# Mutating a minibinder against a TIGR01777 family protein

The target was a TIGR01777 family protein from Bacteroidota.

Target sequence: MSSKILITGGSGLIGMRLSEMLIDQGYEVAHLSRNPDKVSTYKTFKWDVKEGSIDENAITYADYVINLAGASVAEEKWTDERKKEIINSRVETASLLYRSLKDANHHVKGFISASAIGIYGDSGDQLMSEESTYADDFLAEVCKAWEAAVWQVHDLNIRTVIFRLGIVLSDKGGALPQMAKPVKMMAGAPLGSGKQYMSWIHIDDVCRLFVKAIEDPQFEGVYNAVSPHPVTNKEFTRELAEAMKRPLVLPKVPAFAINWMMGEMSEVILASQRVSANKLIHTGFTFEYNYLEEALESFYEKED

Starting binder sequence: SEEEFKKVVEKARELAKKEGNPALFPAIVFSFYFLNENGNEPLDLSPSDLDPSMTAEEVVEAFKKGRR

This is the structural model for those sequences.
Amino acid sequence: MSSKILITGGSGLIGMRLSEMLIDQGYEVAHLSRNPDKVSTYKTFKWDVKEGSIDENAITYADYVINLAGASVAEEKWTDERKKEIINSRVETASLLYRSLKDANHHVKGFISASAIGIYGDSGDQLMSEESTYADDFLAEVCKAWEAAVWQVHDLNIRTVIFRLGIVLSDKGGALPQMAKPVKMMAGAPLGSGKQYMSWIHIDDVCRLFVKAIEDPQFEGVYNAVSPHPVTNKEFTRELAEAMKRPLVLPKVPAFAINWMMGEMSEVILASQRVSANKLIHTGFTFEYNYLEEALESFYEKED
Amino acid sequence: SEEEFKKVVEKARELAKKEGNPALFPAIVFSFYFLNENGNEPLDLSPSDLDPSMTAEEVVEAFKKGRR
């Protein structure tokens, strides 16, 4: 019997890779889309978060719901309007799913949602577990509101899992291509002090984790989804340059210059987040990419 | 904007001079460029092509010529 997986945010970076992995493993996959008539590889159901509507057939289709929807945090400047979009695209999306499940005859066995380690803010060198104190900056407020909206699904007696994603590494999007651009030009340098921790995870391990949560009913609650070996920004920059076979010839860029150039968004680069994977490891989950070197080699050491 | 880029160049020159480290000039200028670059356009320019004696206009022109 083939389980039917409904994905919000399926056209995004993680969603596309996860959909491929699920199809390859024999699952049925459908996406929720505002524009279901667009050319798509996947079965698509319509929804309109602003109108509060969702094709009821999506809800009755799903054995599992994967919630990845949310506007990009880093692609645009944080105007007041953009900040509202970042929050609303996550909270209203999760709330619509909750209401739709509450009001429908469904057979959803699990609801698995993304969150982010941004909930911990700038926590220095402190090793942050799922029980650690939350921050109060903008990104932490986004994550807290997001998780609260998602957790409502648990009150419907649906197994609910929240993955606080670290920096997802992919050569197709996210932070890694942005960091690689200056390195390719021999203009790579640590940013700020370079001592801030980056808790990363390979995109394939993110997707394997979502598949594991579908398959293993012991997953419930909140998990940090990060590699067990976070690195400092200086170490990340060095290892990226090594993988790309480029020298590092420039000094670190002072934090005040980053603050001047980016304003509030500088926290995306300068916050230190040293995040523990211990809860995830104790489930028996195994990473394919435990160390940054091998993860970066998977993207930049091509035979041709 | 081009005007913001020119201001960054002037600030980078001041800082490189203040710290006695000319390599800070290209470090800051390239960081600003890539933080504001949204595309994957190739750039044929390296840190050795920039030095603090260049005017802001010369730096902007170097980046324009380095793009394809």
């Amino acid at each position: 019997m083939s389980s039917k997986i409904l994905i919000t945010g399926g056209s995004g970076l993680i969603g596309m890779r996860l959909s491929e992995m699920l199809i390859d493993q024999g699952y049925e996959v459908a996406h929720l889309s505002r524009n279901p008539d667009k050319v798509s590889t996947y079965k698509t159901f319509k929804w309109d978060v602003k109108e509060g509507s969702i094709d009821e057939n999506a809800i009755t289709y799903a054995d599992y719901v994967i919630n990845l929807a949310g506007a990009s945090v880093a692609e645009e400047k944080w105007t007041d309007e953009r900040k509202k979009e970042i929050i609303n695209s996550r909270v209203e999306t999760a709330s619509l799913l909750y209401r739709s499940l509450k009001d429908a005859n469904h057979h959803v066995k699990g609801f698995i949602s993304a969150s982010a380690i941004g909930i911990y803010g700038d926590s220095g060198d402190q090793l942050m577990s799922e029980e650690s104190t939350y921050a109060d900056d903008f990104l932490a407020e986004v994550c807290k509101a997001w998780e609260a909206a998602v957790w409502q699904v648990h009150d419907l007696n649906i197994r609910t899992v929240i993955f606080r994603l670290g920096i997802v590494l992919s050569d197709k999007g996210g932070a890694l291509p942005q960091m690689a651009k200056p390195v390719k030009m021999m203009a790579g340098a640590p940013l700020g002090s370079g001592k801030q921790y980056m808790s990363w995870i390979h995109i394939d391990d993110v997707c394997r984790l979502f598949v594991k949560a579908i398959e293993d009913p012991q997953f419930e609650g909140v998990y940090n989804a990060v590699s067990p070996h976070p690195v400092t920004n200086k170490e990340f920059t060095r290892e990226l340059a090594e993988a790309m076979k480029r020298p590092l010839v420039l000094p670190k860029v002072p934090a005040f210059a980053i603050n001047w150039m980016m304003g509030e968004m500088s926290e995306v680069i300068l916050a230190s987040q040293r995040v523990s994977a211990n809860k995830l490891i104790h489930t028996g989950f195994t990473f394919e990419y435990n160390y940054l070197e091998e993860a970066l080699e998977s993207f930049y050491e091509k035979e041709d | 904007s081009e005007e913001e880029f020119k201001k960054v160049v002037e600030k980078a020159r001041e800082l490189a001079k203040k710290e006695g480290n000319p390599a800070l000039f290209p470090a800051i200028v390239f960081s600003f460029y890539f933080l504001n670059e949204n595309g994957n356009e190739p750039l044929d320019l390296s840190p050795s092509d920039l030095d603090p004696s260049m005017t802001a206009e010369e730096v902007v022109e170097a980046f324009k010529k380095g793009r394809r």

All structures and outcomes here were computed predictions, not measurements.

## Mutant 1: P42->D

P42->D was worth a look, because it didn't move predicted binding. The binder's loop proline had no stable contact, whereas aspartate formed a salt bridge with target K184. Exposed ion pairs compete with water, which may have limited the benefit. The starting design remained the parent sequence, meaning the best design so far and the basis of the next mutant.

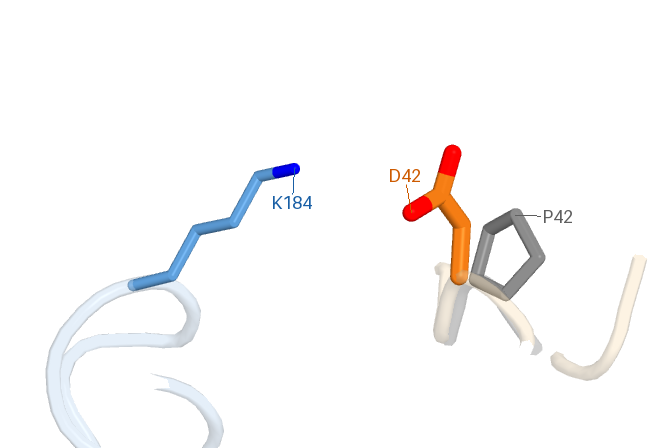
P42->D beside target K184, with the old side chain in gray, the new one in orange and target residues in blue. The close-ups each come from a single predicted structure, whose polar contacts are dashed; only those that persist from model to model count as bonds in the text.

## Mutant 2: S31->V, L35->R, E41->V

The binder with S31->V, L35->R and E41->V was expected to bind less avidly than the parent sequence. In binder helix 2, S31 had rested against target V253, but valine only grazed that residue and its neighbors. Arginine kept L35's contacts with target M262 and I269, while loop position 41 stayed unengaged. Placing a charge against hydrophobic side chains was a plausible cause, though it was not tested alone.

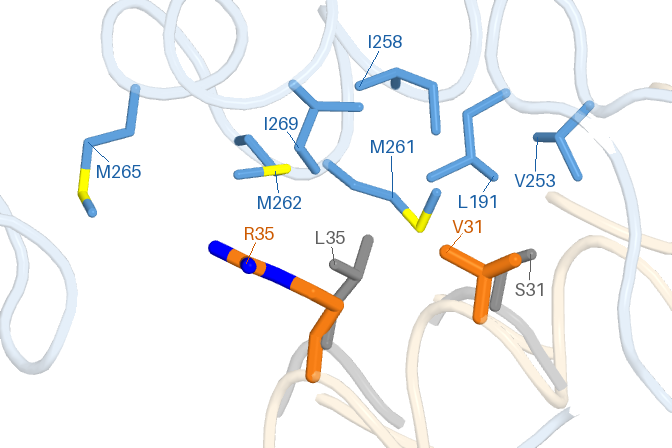
L35->R and S31->V with target V253, M262, I269 and nearby residues.

## Mutant 3: F32->Y, F34->M, E37->I

Relative to the parent sequence, F32->Y with F34->M and E37->I was predicted to bind worse. All three lay in helix 2. Tyrosine preserved the contact with target M261. Methionine held target P182 and M185 but lost K181, and isoleucine gave up E37's faint contacts with target Q178 and K181. Retreating from that lysine may have contributed.

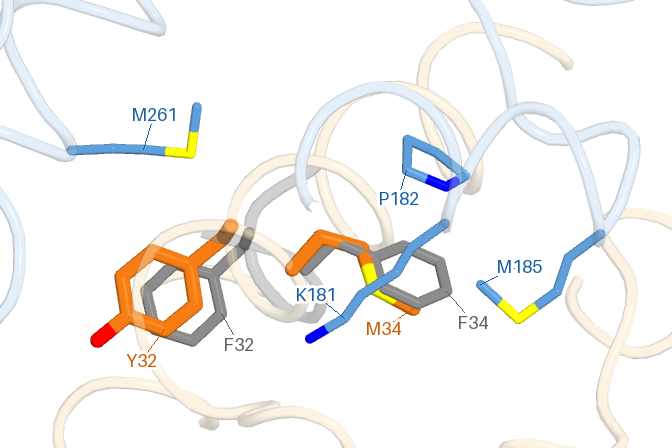
F34->M and F32->Y with target K181, P182, M185 and M261.

## Mutant 4: F34->M, G66->A

Modelled binding strength for the F34->M, G66->A mutant seemed lower than for the parent sequence. The F34 ring had covered target K181, P182 and M185, while methionine reached only P182, although binder F30 picked up M185. Loop position 66 made no lasting contact either way, so losing the broad ring was the likelier cause.

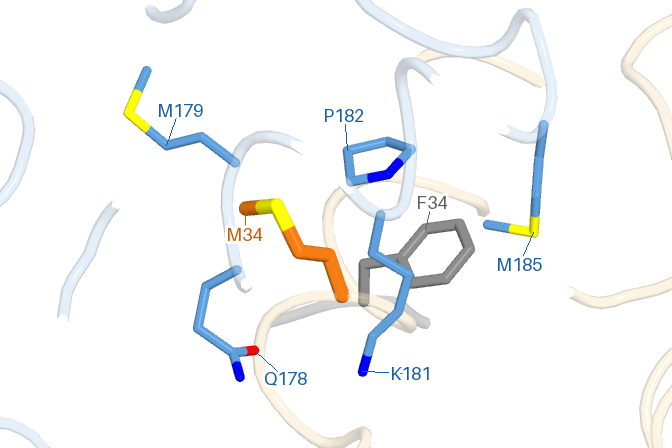
F34->M among target Q178, M179, K181, P182 and M185.

## Mutant 5: K7->P, F30->W, S46->G

In the prediction, the mutant with K7->P, F30->W and S46->G bound less strongly than the parent sequence. The contacts did not explain this. Proline met target W260 more fully than lysine had, tryptophan added target M185 to F30's contact with A187, and loop position 46 still skimmed M185. Proline, which cannot donate a backbone hydrogen bond, may have destabilized binder helix 1.

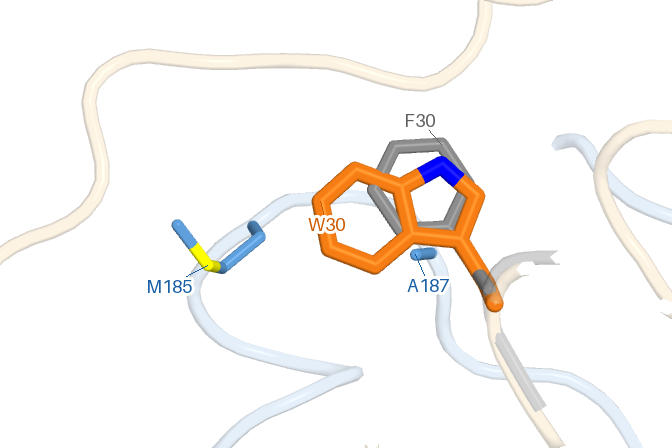
F30->W with target M185 and A187.

## Mutant 6: F32->E

With the parent sequence as the baseline, F32->E lowered predicted affinity. Glutamate still lay against target M261, and binder N40 gained a hydrogen bond to target K181. That apparently did not compensate for replacing an aromatic ring with a carboxylate beside a nonpolar methionine.

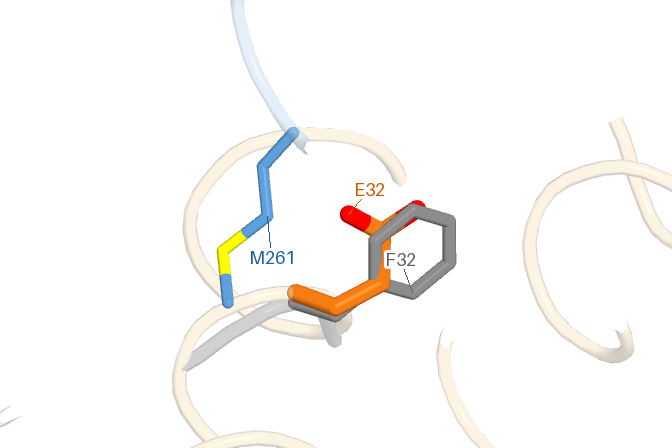
F32->E beside target M261.

## Mutant 7: F30->D, L43->N

F30->D with L43->N was worth a look, because it severely impaired predicted binding. F30 in helix 2 had sat on target A187, and loop residue L43 had brushed target M185. The mutant could not be placed reliably on the target, so its contacts were unknown. Both mutations put polar groups where nonpolar surfaces had met, which may have undermined the interface.

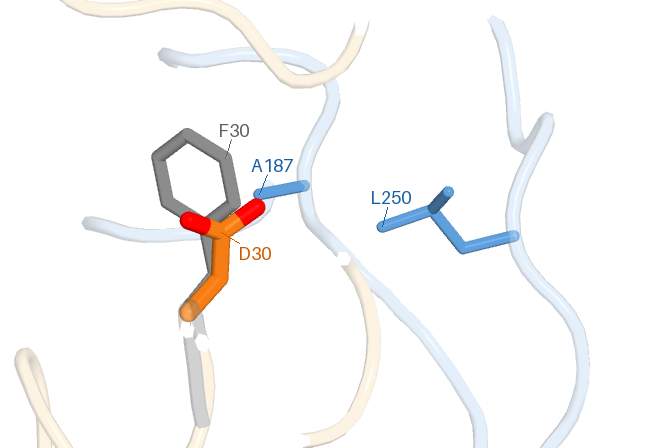
F30->D with target A187 and L250.

## Mutant 8: A23->K, P26->T

The binder with A23->K and P26->T was expected to bind more avidly than the parent sequence. These helix 2 positions kept their partners in a target loop, 23 against P251 and 26 against L250, so the contacts gave no clear reason. Removing proline may have steadied the helix, but neither mutation was isolated. Both entered the parent sequence.

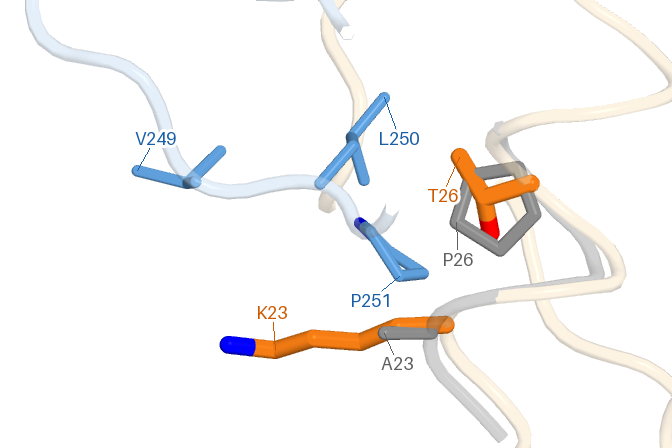
A23->K and P26->T along target V249, L250 and P251.

## Mutant 9: S31->F, F34->I, S46->F

Relative to the parent sequence, S31->F with F34->I and S46->F was predicted to bind about the same. F31 extended beyond target V253 to L191, I258, M261 and I269. Isoleucine retained F34's partners, F46 settled on target M186, and binder I28 gained target P254. However, binder E4 lost its salt bridge to target K77, and binder L35 lost target I269. Gains and losses may have cancelled, and the mutations were not kept.

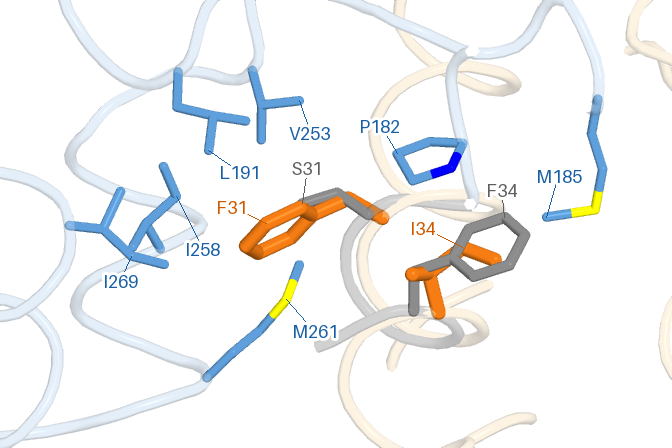
S31->F and F34->I with target P182, M185, L191, V253, I258, M261 and I269.

## Mutant 10: F32->Y

Computed binding strength for the F32->Y mutant seemed level with the parent sequence, which was retained. Either ring leaned on target M261, suggesting that this site tolerated a hydroxyl on an aromatic ring better than glutamate's charge. It also made F32->Y a less likely cause of the loss in mutant 3.

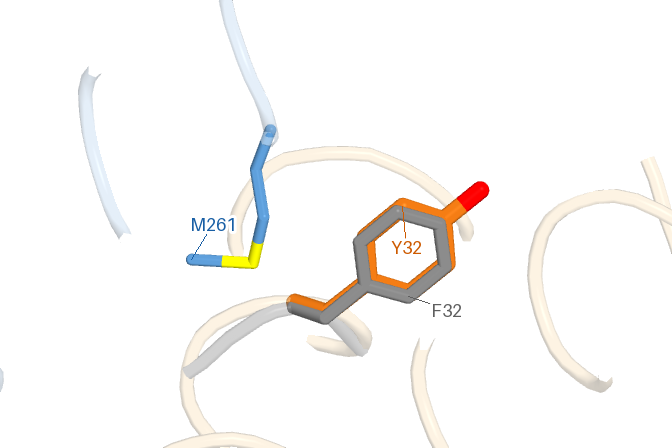
F32->Y beside target M261.

## Mutant 11: S31->A, N36->V, A62->L

In the model, the mutant with S31->A, N36->V and A62->L bound more strongly than the parent sequence. Alanine kept serine's contact with target V253, and valine reached target M261, where asparagine had lacked a stable partner. Position 62 in helix 3 stayed off the target. A less polar helix 2 probably suited this hydrophobic patch, though no single mutation could be credited. All three were carried forward.

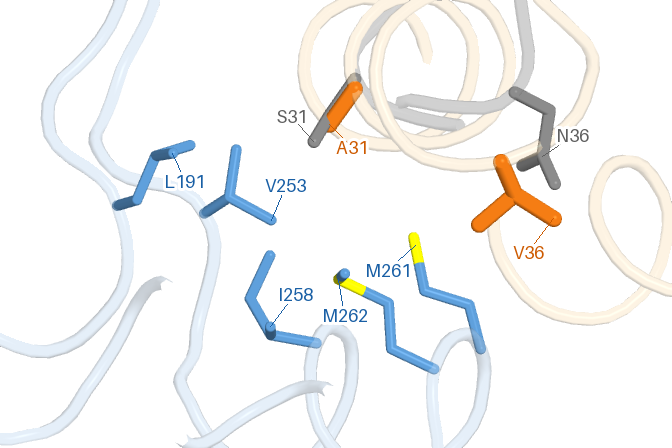
S31->A and N36->V with target L191, V253, I258, M261 and M262.

## Mutant 12: A27->T

Against the parent sequence, A27->T kept predicted affinity at baseline. Like alanine at this helix 2 position, threonine nestled against target L250 and P251, and it added a hydrogen bond to the P251 backbone. That bond may only have repaid the cost of stripping water from the hydroxyl. Alanine was retained.

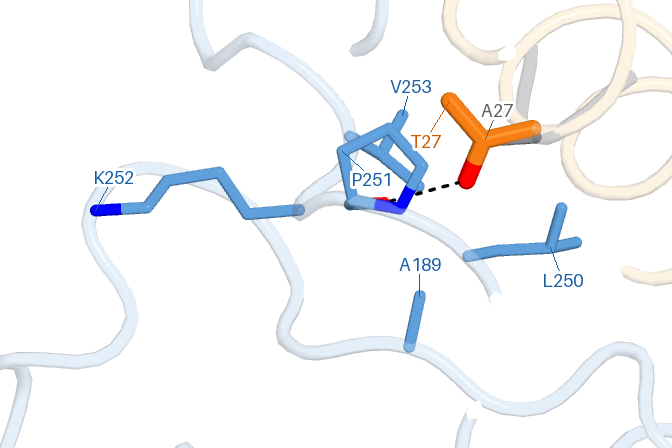
A27->T with target A189 and L250 through V253.

## Mutant 13: A27->I, L35->F

A27->I with L35->F was worth a look, because it sharply weakened modelled binding. Isoleucine kept target L250 but traded P251 for A189 and V253. Phenylalanine kept target L191 and I269 but lost M262. Binder K23 gained target L250 and a hydrogen bond to the V249 backbone. The extra bulk may have shifted helix 2 out of its fit, though either mutation could have been responsible.

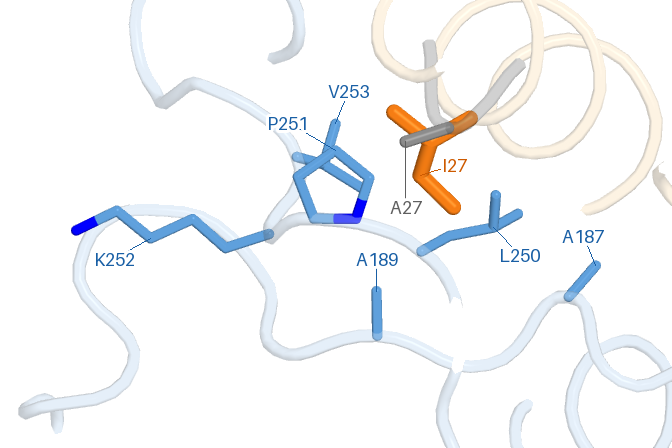
A27->I with target A187, A189 and L250 through V253.

## Mutant 14: A27->R, L43->N, D44->E

The binder with A27->R, L43->N and D44->E was expected to bind less avidly than the parent sequence. Arginine kept alanine's partners, added target A189 and V253, and hydrogen-bonded to the A189 backbone. Binder K23, F30 and E41 also gained contacts. However, loop positions 43 and 44 let go of target M185, and binder P47 lost target V249 and L250. Loosening this loop, through crowding at 27 or the loss of leucine, may have outweighed the gains.

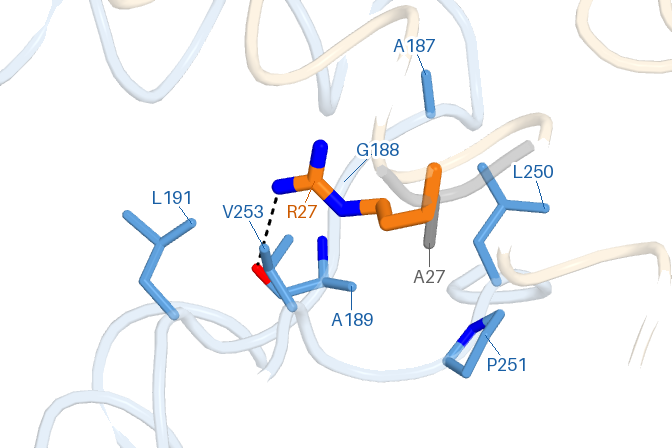
A27->R with target A189, L250, P251, V253 and nearby residues.

## Mutant 15: P42->D

Relative to the current parent sequence, P42->D was predicted to bind better, and it was kept. As in mutant 1, aspartate replaced an unengaged proline and paired with target K184. This time binder E41 also settled against target K181, K184 and M185, while binder N40 lost its hydrogen bond to K181. The benefit thus depended on the surrounding sequence, perhaps because the loop could now sit closer.

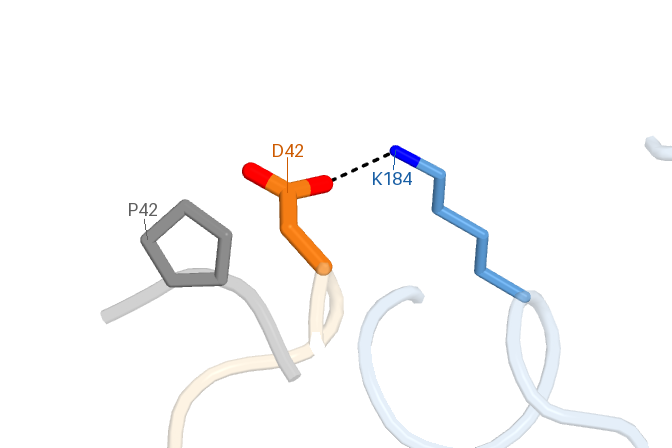
P42->D beside target K184.

## Mutant 16: F34->Y, V36->F, P47->I

Predicted binding strength for the mutant with F34->Y, V36->F and P47->I seemed far lower than for the parent sequence. Tyrosine lost target M185, position 36 switched from target M261 to M262, and isoleucine in the loop held target M186 and A187 but lost L250. Binder L35 also lost target M262, and binder E41 lost target K184 and M185. The larger side chains may have unsettled both helix and loop, but their effects could not be separated.

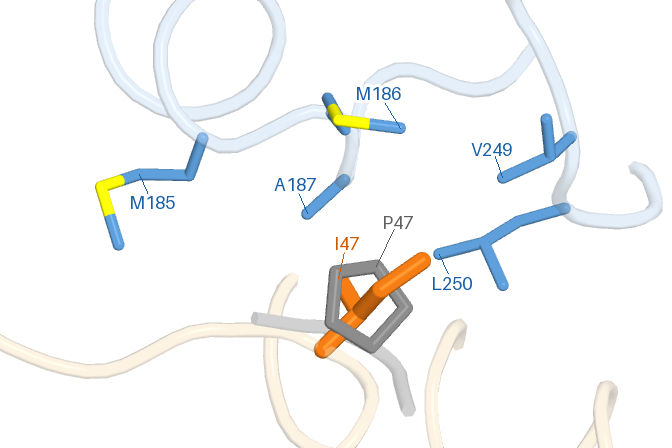
P47->I with target M185, M186, A187, V249 and L250.

## Final design: A23->K, P26->T, S31->A, N36->V, P42->D, A62->L

Mutant 15 was the best design overall. It was predicted to bind far better than the starting binder, and its interface was modelled with confidence.

Final sequence: SEEEFKKVVEKARELAKKEGNPKLFTAIVFAFYFLVENGNEDLDLSPSDLDPSMTAEEVVELFKKGRR

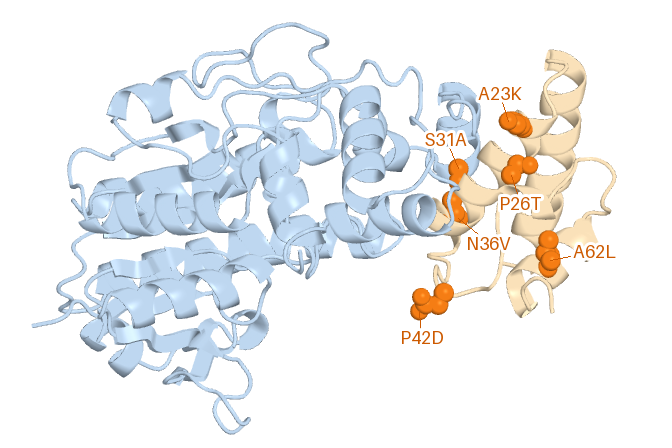
The final complex, with the target in pale blue, the binder in pale orange and side chains that differ from the start as orange spheres.

## What this target wanted from a binder

The predictions favored a largely hydrophobic helix 2 as the main binding surface. This meant a small residue at 27 against target L250 and P251, F30 on target A187, phenylalanine or tyrosine at 32 on target M261, F34 across target K181, P182 and M185, and L35 against target L191, M262 and I269. K23 and T26 were favored as a pair, and A31 and V36 together with L62.

Around this core, helix 1 placed E4, K11 and L15 against target K77, W260 and F256. The binder loop set L45 on target M185 and P47 on target M186, A187 and L250. D42 opposite target K184 helped only in the improved background.

The predictions disfavored glutamate at 32. With less certainty, since these came in combinations, they also disfavored charge at 30 or 35, bulk at 27, methionine at 34, asparagine at 43, proline at 7, and enlarging 34, 36 and 47 together. Added contacts tended not to help when existing packing was lost.